# Designing a minibinder against an Aspergillus lentulus protein

The target is the aminoglycoside phosphotransferase domain-containing protein from Aspergillus lentulus.

Target sequence: MSLTSTNTGKKYIVMERIAGQSLLSSWPQLGFPEKETVVSTLRQYFIELRQLPSPSYYGSLGKRPLLNGIFWAGEPDPAVNGPFTSNEDLIEAMARKHTHAFGTSIRADVLRHCLPRVLHDQRPTSIHGNFQRKNIMLQAKEGDAGDDSAKLQVVVIDWEKSGWYPAYWEYCLAYCALRFDDDWCLWVDKVLDPFVSEAALLYQIRLELWS

Starting binder: MRLPSYYRREVLRDGGGPRASFEEFVEIVEENLDDPEKLLEKFLSEYPGGKELLEIVKRELGEKRFKYFLANLKHMMETNDAEDVVYFFIDLVR

Predicted complex (target, then binder):
Amino acid sequence: MSLTSTNTGKKYIVMERIAGQSLLSSWPQLGFPEKETVVSTLRQYFIELRQLPSPSYYGSLGKRPLLNGIFWAGEPDPAVNGPFTSNEDLIEAMARKHTHAFGTSIRADVLRHCLPRVLHDQRPTSIHGNFQRKNIMLQAKEGDAGDDSAKLQVVVIDWEKSGWYPAYWEYCLAYCALRFDDDWCLWVDKVLDPFVSEAALLYQIRLELWS
Amino acid sequence: MRLPSYYRREVLRDGGGPRASFEEFVEIVEENLDDPEKLLEKFLSEYPGGKELLEIVKRELGEKRFKYFLANLKHMMETNDAEDVVYFFIDLVR
Repeated sequence: MSLTSTNTGKKYIVMERIAGQSLLSSWPQLGFPEKETVVSTLRQYFIELRQLPSPSYYGSLGKRPLLNGIFWAGEPDPAVNGPFTSNEDLIEAMARKHTHAFGTSIRADVLRHCLPRVLHDQRPTSIHGNFQRKNIMLQAKEGDAGDDSAKLQVVVIDWEKSGWYPAYWEYCLAYCALRFDDDWCLWVDKVLDPFVSEAALLYQIRLELWS
Repeated sequence: MRLPSYYRREVLRDGGGPRASFEEFVEIVEENLDDPEKLLEKFLSEYPGGKELLEIVKRELGEKRFKYFLANLKHMMETNDAEDVVYFFIDLVR
């Protein structure tokens, strides 16, 4: 049975035990109110992240190449690595990546034909680049004077893959990282705006692009 | 074999699931960070039919494409923690 109490000794003991843990480790121990609080806090963080002023490029900080492995080609190839000035060039990079692995093929042409019909974007968006529960830390926090609320702080770590990507990219990465072994998959779209068609498409092709 | 991922899934499903736990796979990754081919061999050896799958993949891709696959794998191992590498391999065979 889940720990779903508030302001009891049982809830207080659970919170002390989960401080210093990742959300991956602690998630099974959280009740619905605790899950709502963590997810609401994360939602606010990602709303603020998406409000950062967009640059004129898709890439890493300083107009550098994208760090996601899909955009890596072994030998340097700017048409695969970026940075890009359009979503269309970023999509073409995925088809070119496929060609690096498999040569010229009907499959690469199918990607060129189909991806632009689903994957739309008008301006780069700041993303974490590896949003998963293992990268979310729960820490004890000091309460304000008179504060009886939960004493838990939410911190997102491991920003090393962050950058400027299409708006759909963060949700797609988070979806591809799901294991479907607990209810976290039902909470992700309460943190990130969902891009379900985009995620289904990228989920289907992700391994071709890395193999 | 037309697409390696489809073939891998079919072969491994007939042979059953892996013998190693997730934690044992993490140890395998951590012990082999500098050798993607050795890591791939050790990972697949935990699946019934995994050695056969590796031979099929090498044959179907040919030397150039298999080296490119290993280069991508090495890059992924260098840019991700061990748990993500294990999840990649699980997805690769799923």

The structures and binding effects described here may be plausible, but all are computed, not measured.

## Candidate 1: N72L

Binder Asn72 touches target Trp72 and Trp210 and hydrogen-bonds to Lys97. What does leucine do here?

Result: Predicted affinity is about the same, so the starting design stays. Leucine meets both tryptophans without the hydrogen bond, suggesting that bond is replaceable.

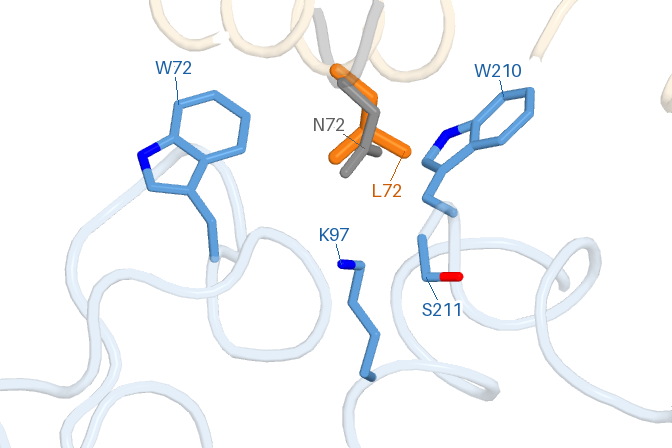
N72L (old side chain gray, new orange) with target Trp72, Lys97 and Trp210 (blue). Only one of the repeated predictions is pictured each time, with dashes for its possible hydrogen bonds; only those that persist from model to model count as bonds in the text.

## Candidate 2: F88M

Binder Phe88 rests against target Leu207 and Trp210. How does methionine compare?

Result: Little change in binding is expected, and Phe88 stays. Methionine makes no lasting target contact, so the ring may contribute little at this stage.

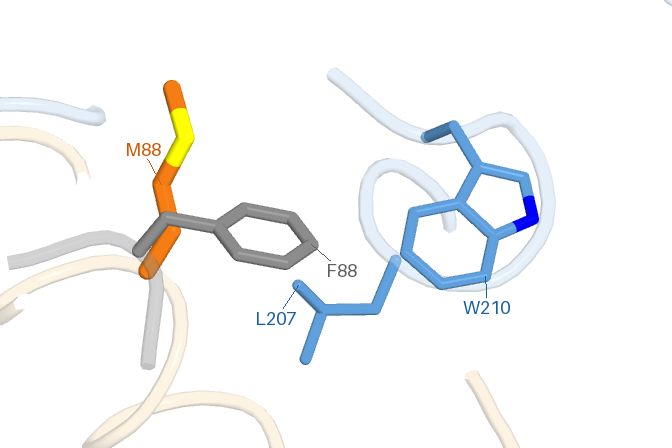
F88M with target Leu207 and Trp210.

## Candidate 3: D91F

Binder Asp91 forms salt bridges with target Arg179 and Arg206. What happens with phenylalanine?

Result: The candidate is predicted to bind worse and is dropped. The ring touches target Leu207, which probably cannot make up for the lost charge pairing.

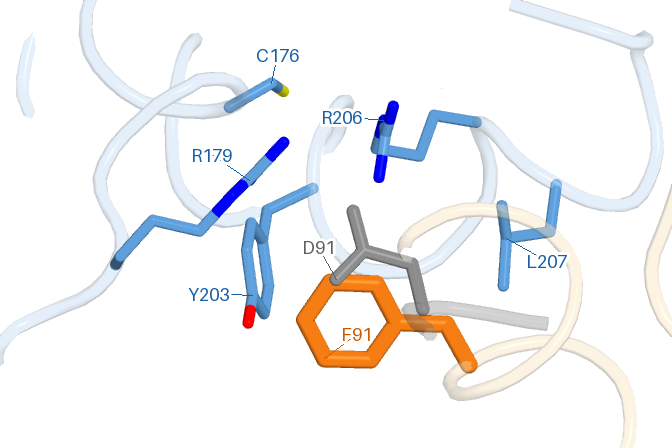
D91F with target Arg179, Arg206 and Leu207.

## Candidate 4: R94H

The binder's terminal Arg94 hydrogen-bonds to target Tyr203 but lies near the likewise positive Arg179 and Arg206. What does histidine change?

Result: Expected affinity holds level, and Arg94 stays. Histidine has no stable target partner; reduced repulsion may offset the lost bond.

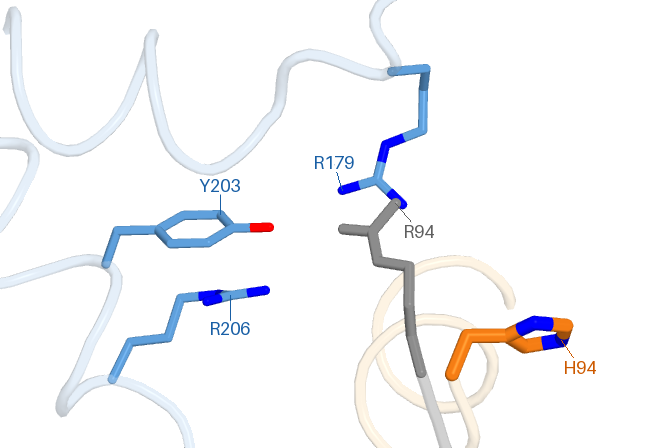
R94H with target Arg179, Tyr203 and Arg206.

## Candidate 5: N72M

Binder Asn72, in helix 5, contacts target Trp72, Lys97 and Trp210. How does methionine fare?

Result: This mutation is expected to enhance affinity and gives the best design so far. Methionine contacts both tryptophans, while binder Leu61 now reaches target Phe102 and binder Tyr68 meets target Trp72. Since leucine brings no gain, length and flexibility may matter more than hydrophobicity.

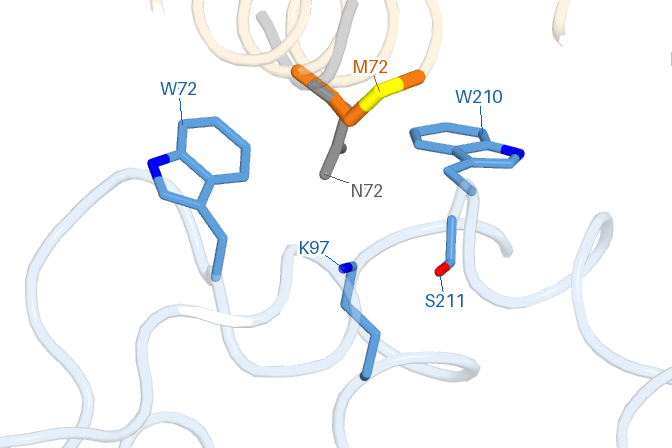
N72M with target Trp72, Lys97 and Trp210.

## Candidate 6: L73I

Binder Leu73, next along helix 5, has no persistent target contact. What does isoleucine do in the N72M design?

Result: The candidate is predicted to bind better, making N72M+L73I the best design so far. Isoleucine also stays off the target, but binder Leu3, Arg65 and Leu92 gain contacts with target Leu207, Gly103 and Trp210, respectively. Its branching may adjust the binder's internal packing.

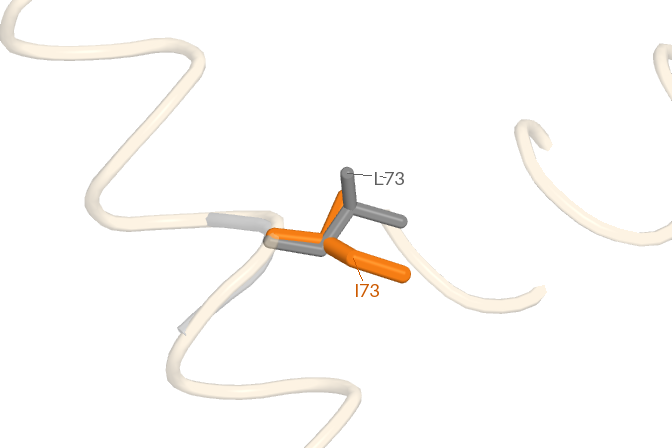
L73I, with no target residue near enough to draw.

## Candidate 7: D91W

Binder Asp91 pairs with target Arg179 and Arg206 and now also touches Leu207. What follows from tryptophan?

Result: Far worse binding is predicted, so Asp91 stays. Tryptophan lies against target Leu207 and Glu208. As with phenylalanine, losing the salt bridges is the likely cost.

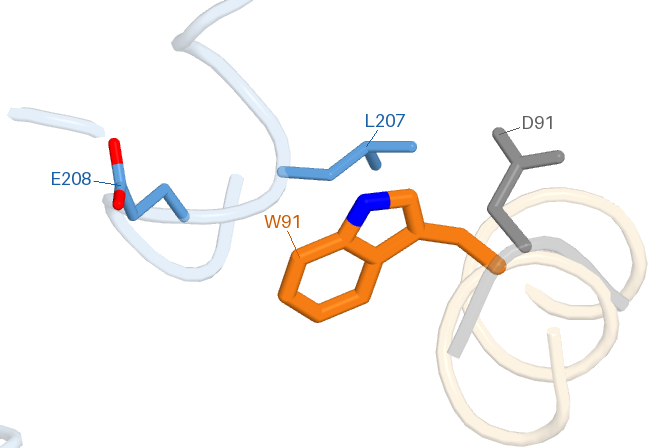
D91W with target Leu207 and Glu208, the old binder overlaid on the new pose.

## Candidate 8: M72R

Binder Met72 sits against target Trp72 and Trp210. How does arginine compare?

Result: Predicted binding is similar, and Met72 stays. Arginine touches target Trp210 and Ser211 and hydrogen-bonds to the backbone of Glu208 and Trp210. Also long and flexible, it may gain enough from these bonds to balance repulsion from target Lys97.

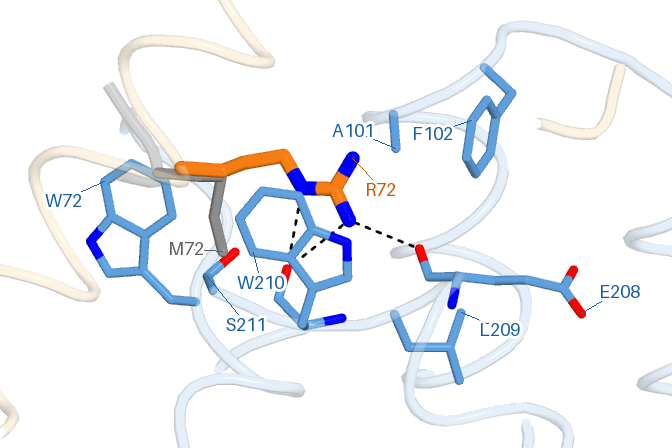
M72R with target Trp72, Glu208, Trp210 and Ser211.

## Candidate 9: R65L

Binder Arg65, in helix 5, lies along target Ala101, Phe102 and Gly103. What is the effect of leucine?

Result: The mutation is expected to reduce affinity sharply and is dropped. Of those partners, leucine keeps only Phe102, perhaps because it is too short to span the patch.

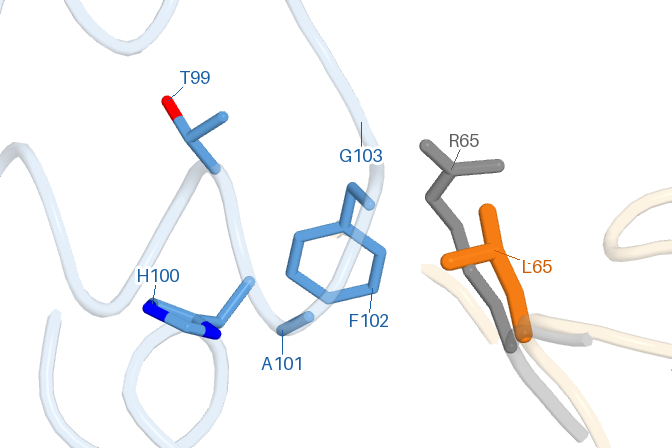
R65L with target Ala101, Phe102 and Gly103.

## Candidate 10: L92V

Binder Leu92, in helix 6, leans on target Trp210. What happens with valine?

Result: This candidate is predicted to bind much worse, and Leu92 stays. Valine touches target Leu207 instead, and binder Leu3 loses its contacts with target Leu207 and Glu208. The shorter side chain probably cannot reach the tryptophan.

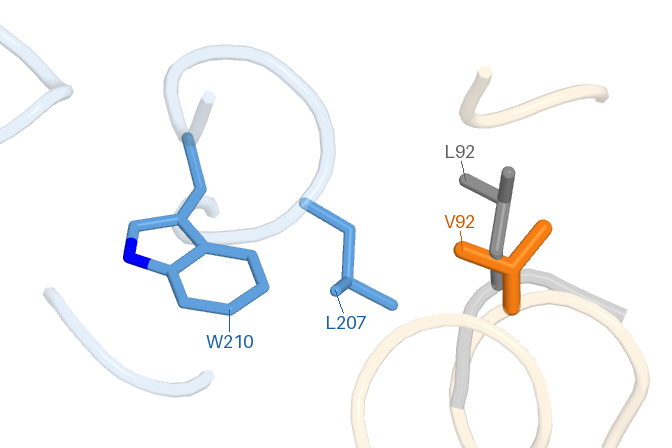
L92V with target Leu207 and Trp210.

## Candidate 11: H75F

Binder His75, in helix 5, both touches and hydrogen-bonds to target Trp72. How does phenylalanine fare?

Result: Expected affinity falls steeply, so His75 stays. Phenylalanine still meets the tryptophan but cannot form the hydrogen bond, suggesting that the ring's polarity matters.

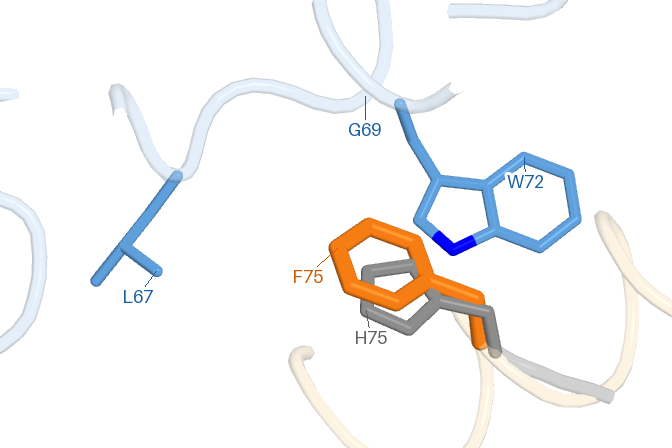
H75F with target Leu67, Gly69 and Trp72.

## Candidate 12: Y68Q

Binder Tyr68 nestles among target Trp72, Ala73, His100, Ala101 and Trp210, hydrogen-bonding to the Trp72 backbone. What does glutamine change?

Result: The design is predicted to bind far worse and is set aside. Glutamine only grazes target His100 and Ala101, apparently lacking the broad ring needed to fill this site.

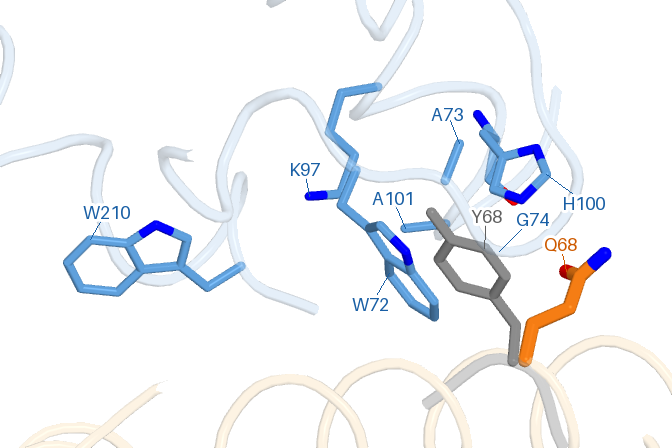
Y68Q with target Trp72, Ala73, His100, Ala101 and Trp210.

## Candidate 13: I90S

Binder Ile90, in helix 6, brushes target Arg179. What follows from serine?

Result: Serine is expected to reduce affinity greatly, and Ile90 stays. The new residue makes no lasting target contact. So slight a direct change hardly explains the outcome; isoleucine may support the binder's fold.

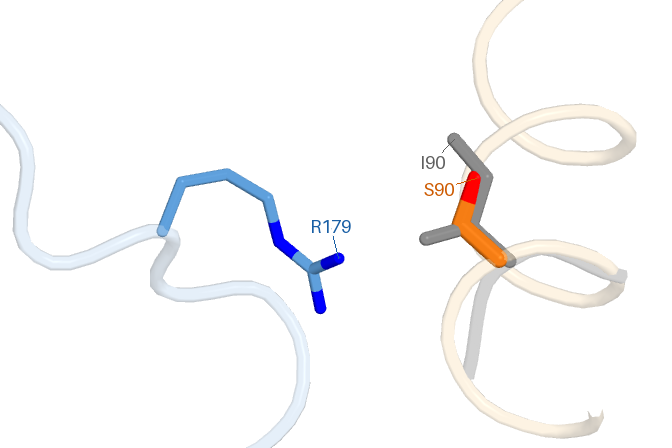
I90S with target Arg179.

## Candidate 14: L61F

Binder Leu61, in helix 4, touches target Phe102 and Trp210. How does phenylalanine compare?

Result: Predicted affinity is essentially unchanged, and Leu61 stays. The ring keeps target Trp210 but loses Phe102; a new contact from binder Leu3 to that tryptophan may compensate.

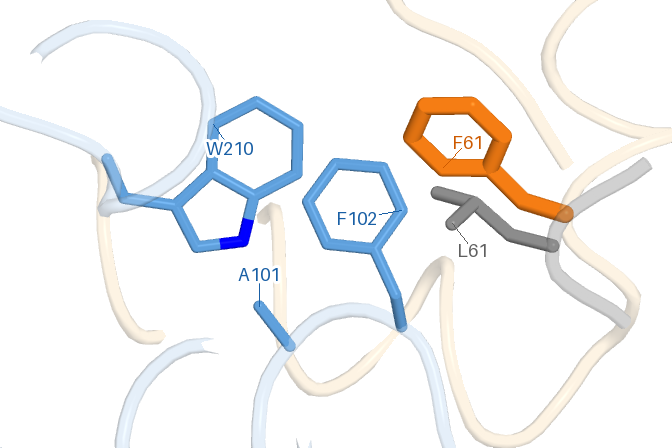
L61F with target Ala101, Phe102 and Trp210.

## Candidate 15: L92F

Binder Leu92 rests on target Trp210. What does phenylalanine do here?

Result: Much worse binding is predicted, and the mutation is dropped. The ring loses the tryptophan and merely skims target Leu207, suggesting that shape matters as well as hydrophobicity.

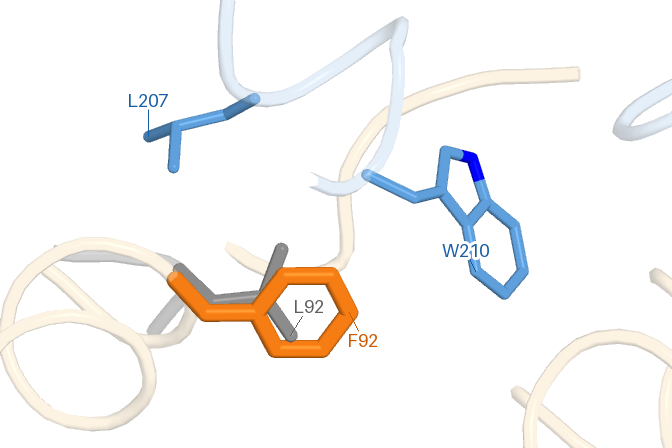
L92F with target Leu207 and Trp210.

## Candidate 16: L92K

Binder Leu92 makes a nonpolar contact with target Trp210. What is the effect of lysine?

Result: Lysine is expected to reduce affinity substantially, so Leu92 stays. It hydrogen-bonds to the backbone of target Leu207 but, like valine and phenylalanine, gives up Trp210, the likely shared cause.

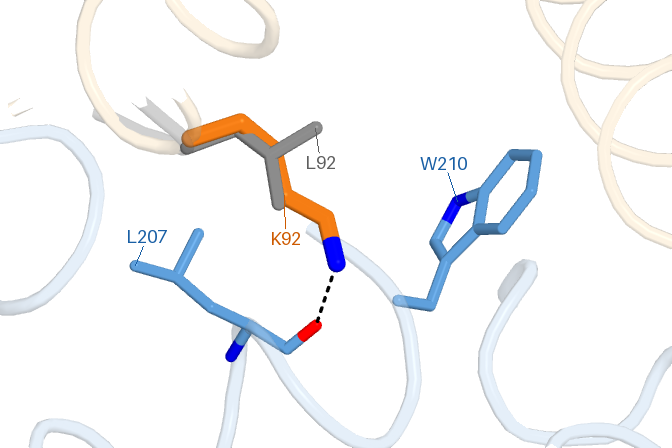
L92K with target Leu207 and Trp210.

## The final design and what the target favors

The best design overall is N72M+L73I. It is predicted to bind far better than the start, with a confidently modelled interface.

Final binder: MRLPSYYRREVLRDGGGPRASFEEFVEIVEENLDDPEKLLEKFLSEYPGGKELLEIVKRELGEKRFKYFLAMIKHMMETNDAEDVVYFFIDLVR

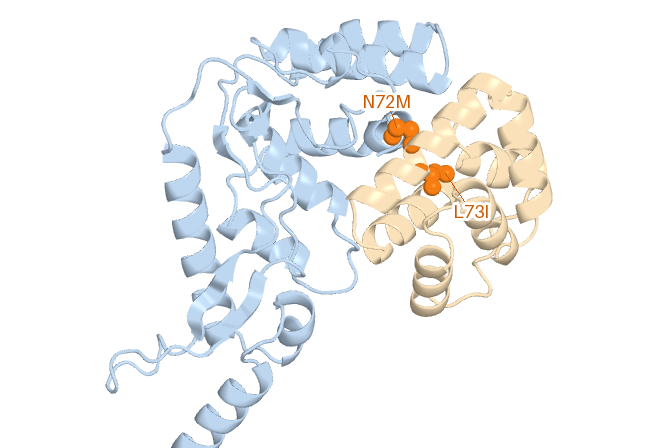
The final complex, with the target pale blue, the binder pale orange and the side chains of binder Met72 and Ile73 as orange spheres.

The predictions favor a close fit around target Trp72, Trp210 and the stretch from His100 to Gly103. On the binder, that means tyrosine's ring at 68, a hydrogen-bonding ring at 75, arginine's reach at 65 and leucine's shape at 92. Position 72 suits a long, flexible side chain, with methionine and arginine about equal. Isoleucine is favored at 73 and 90, probably for indirect, structural reasons.

Charge pairing also appears important: binder Asp91 complements target Arg179 and Arg206. Binder Asp81 and Asp84 pair with target Lys134, though no mutation tests them. Binder positions 61, 88 and 94 tolerate the single replacement tried at each.

The predictions argue against aromatic residues at 91, shorter side chains at 65, 68 or 90, a nonpolar ring at 75, and replacements at 92 that give up target Trp210.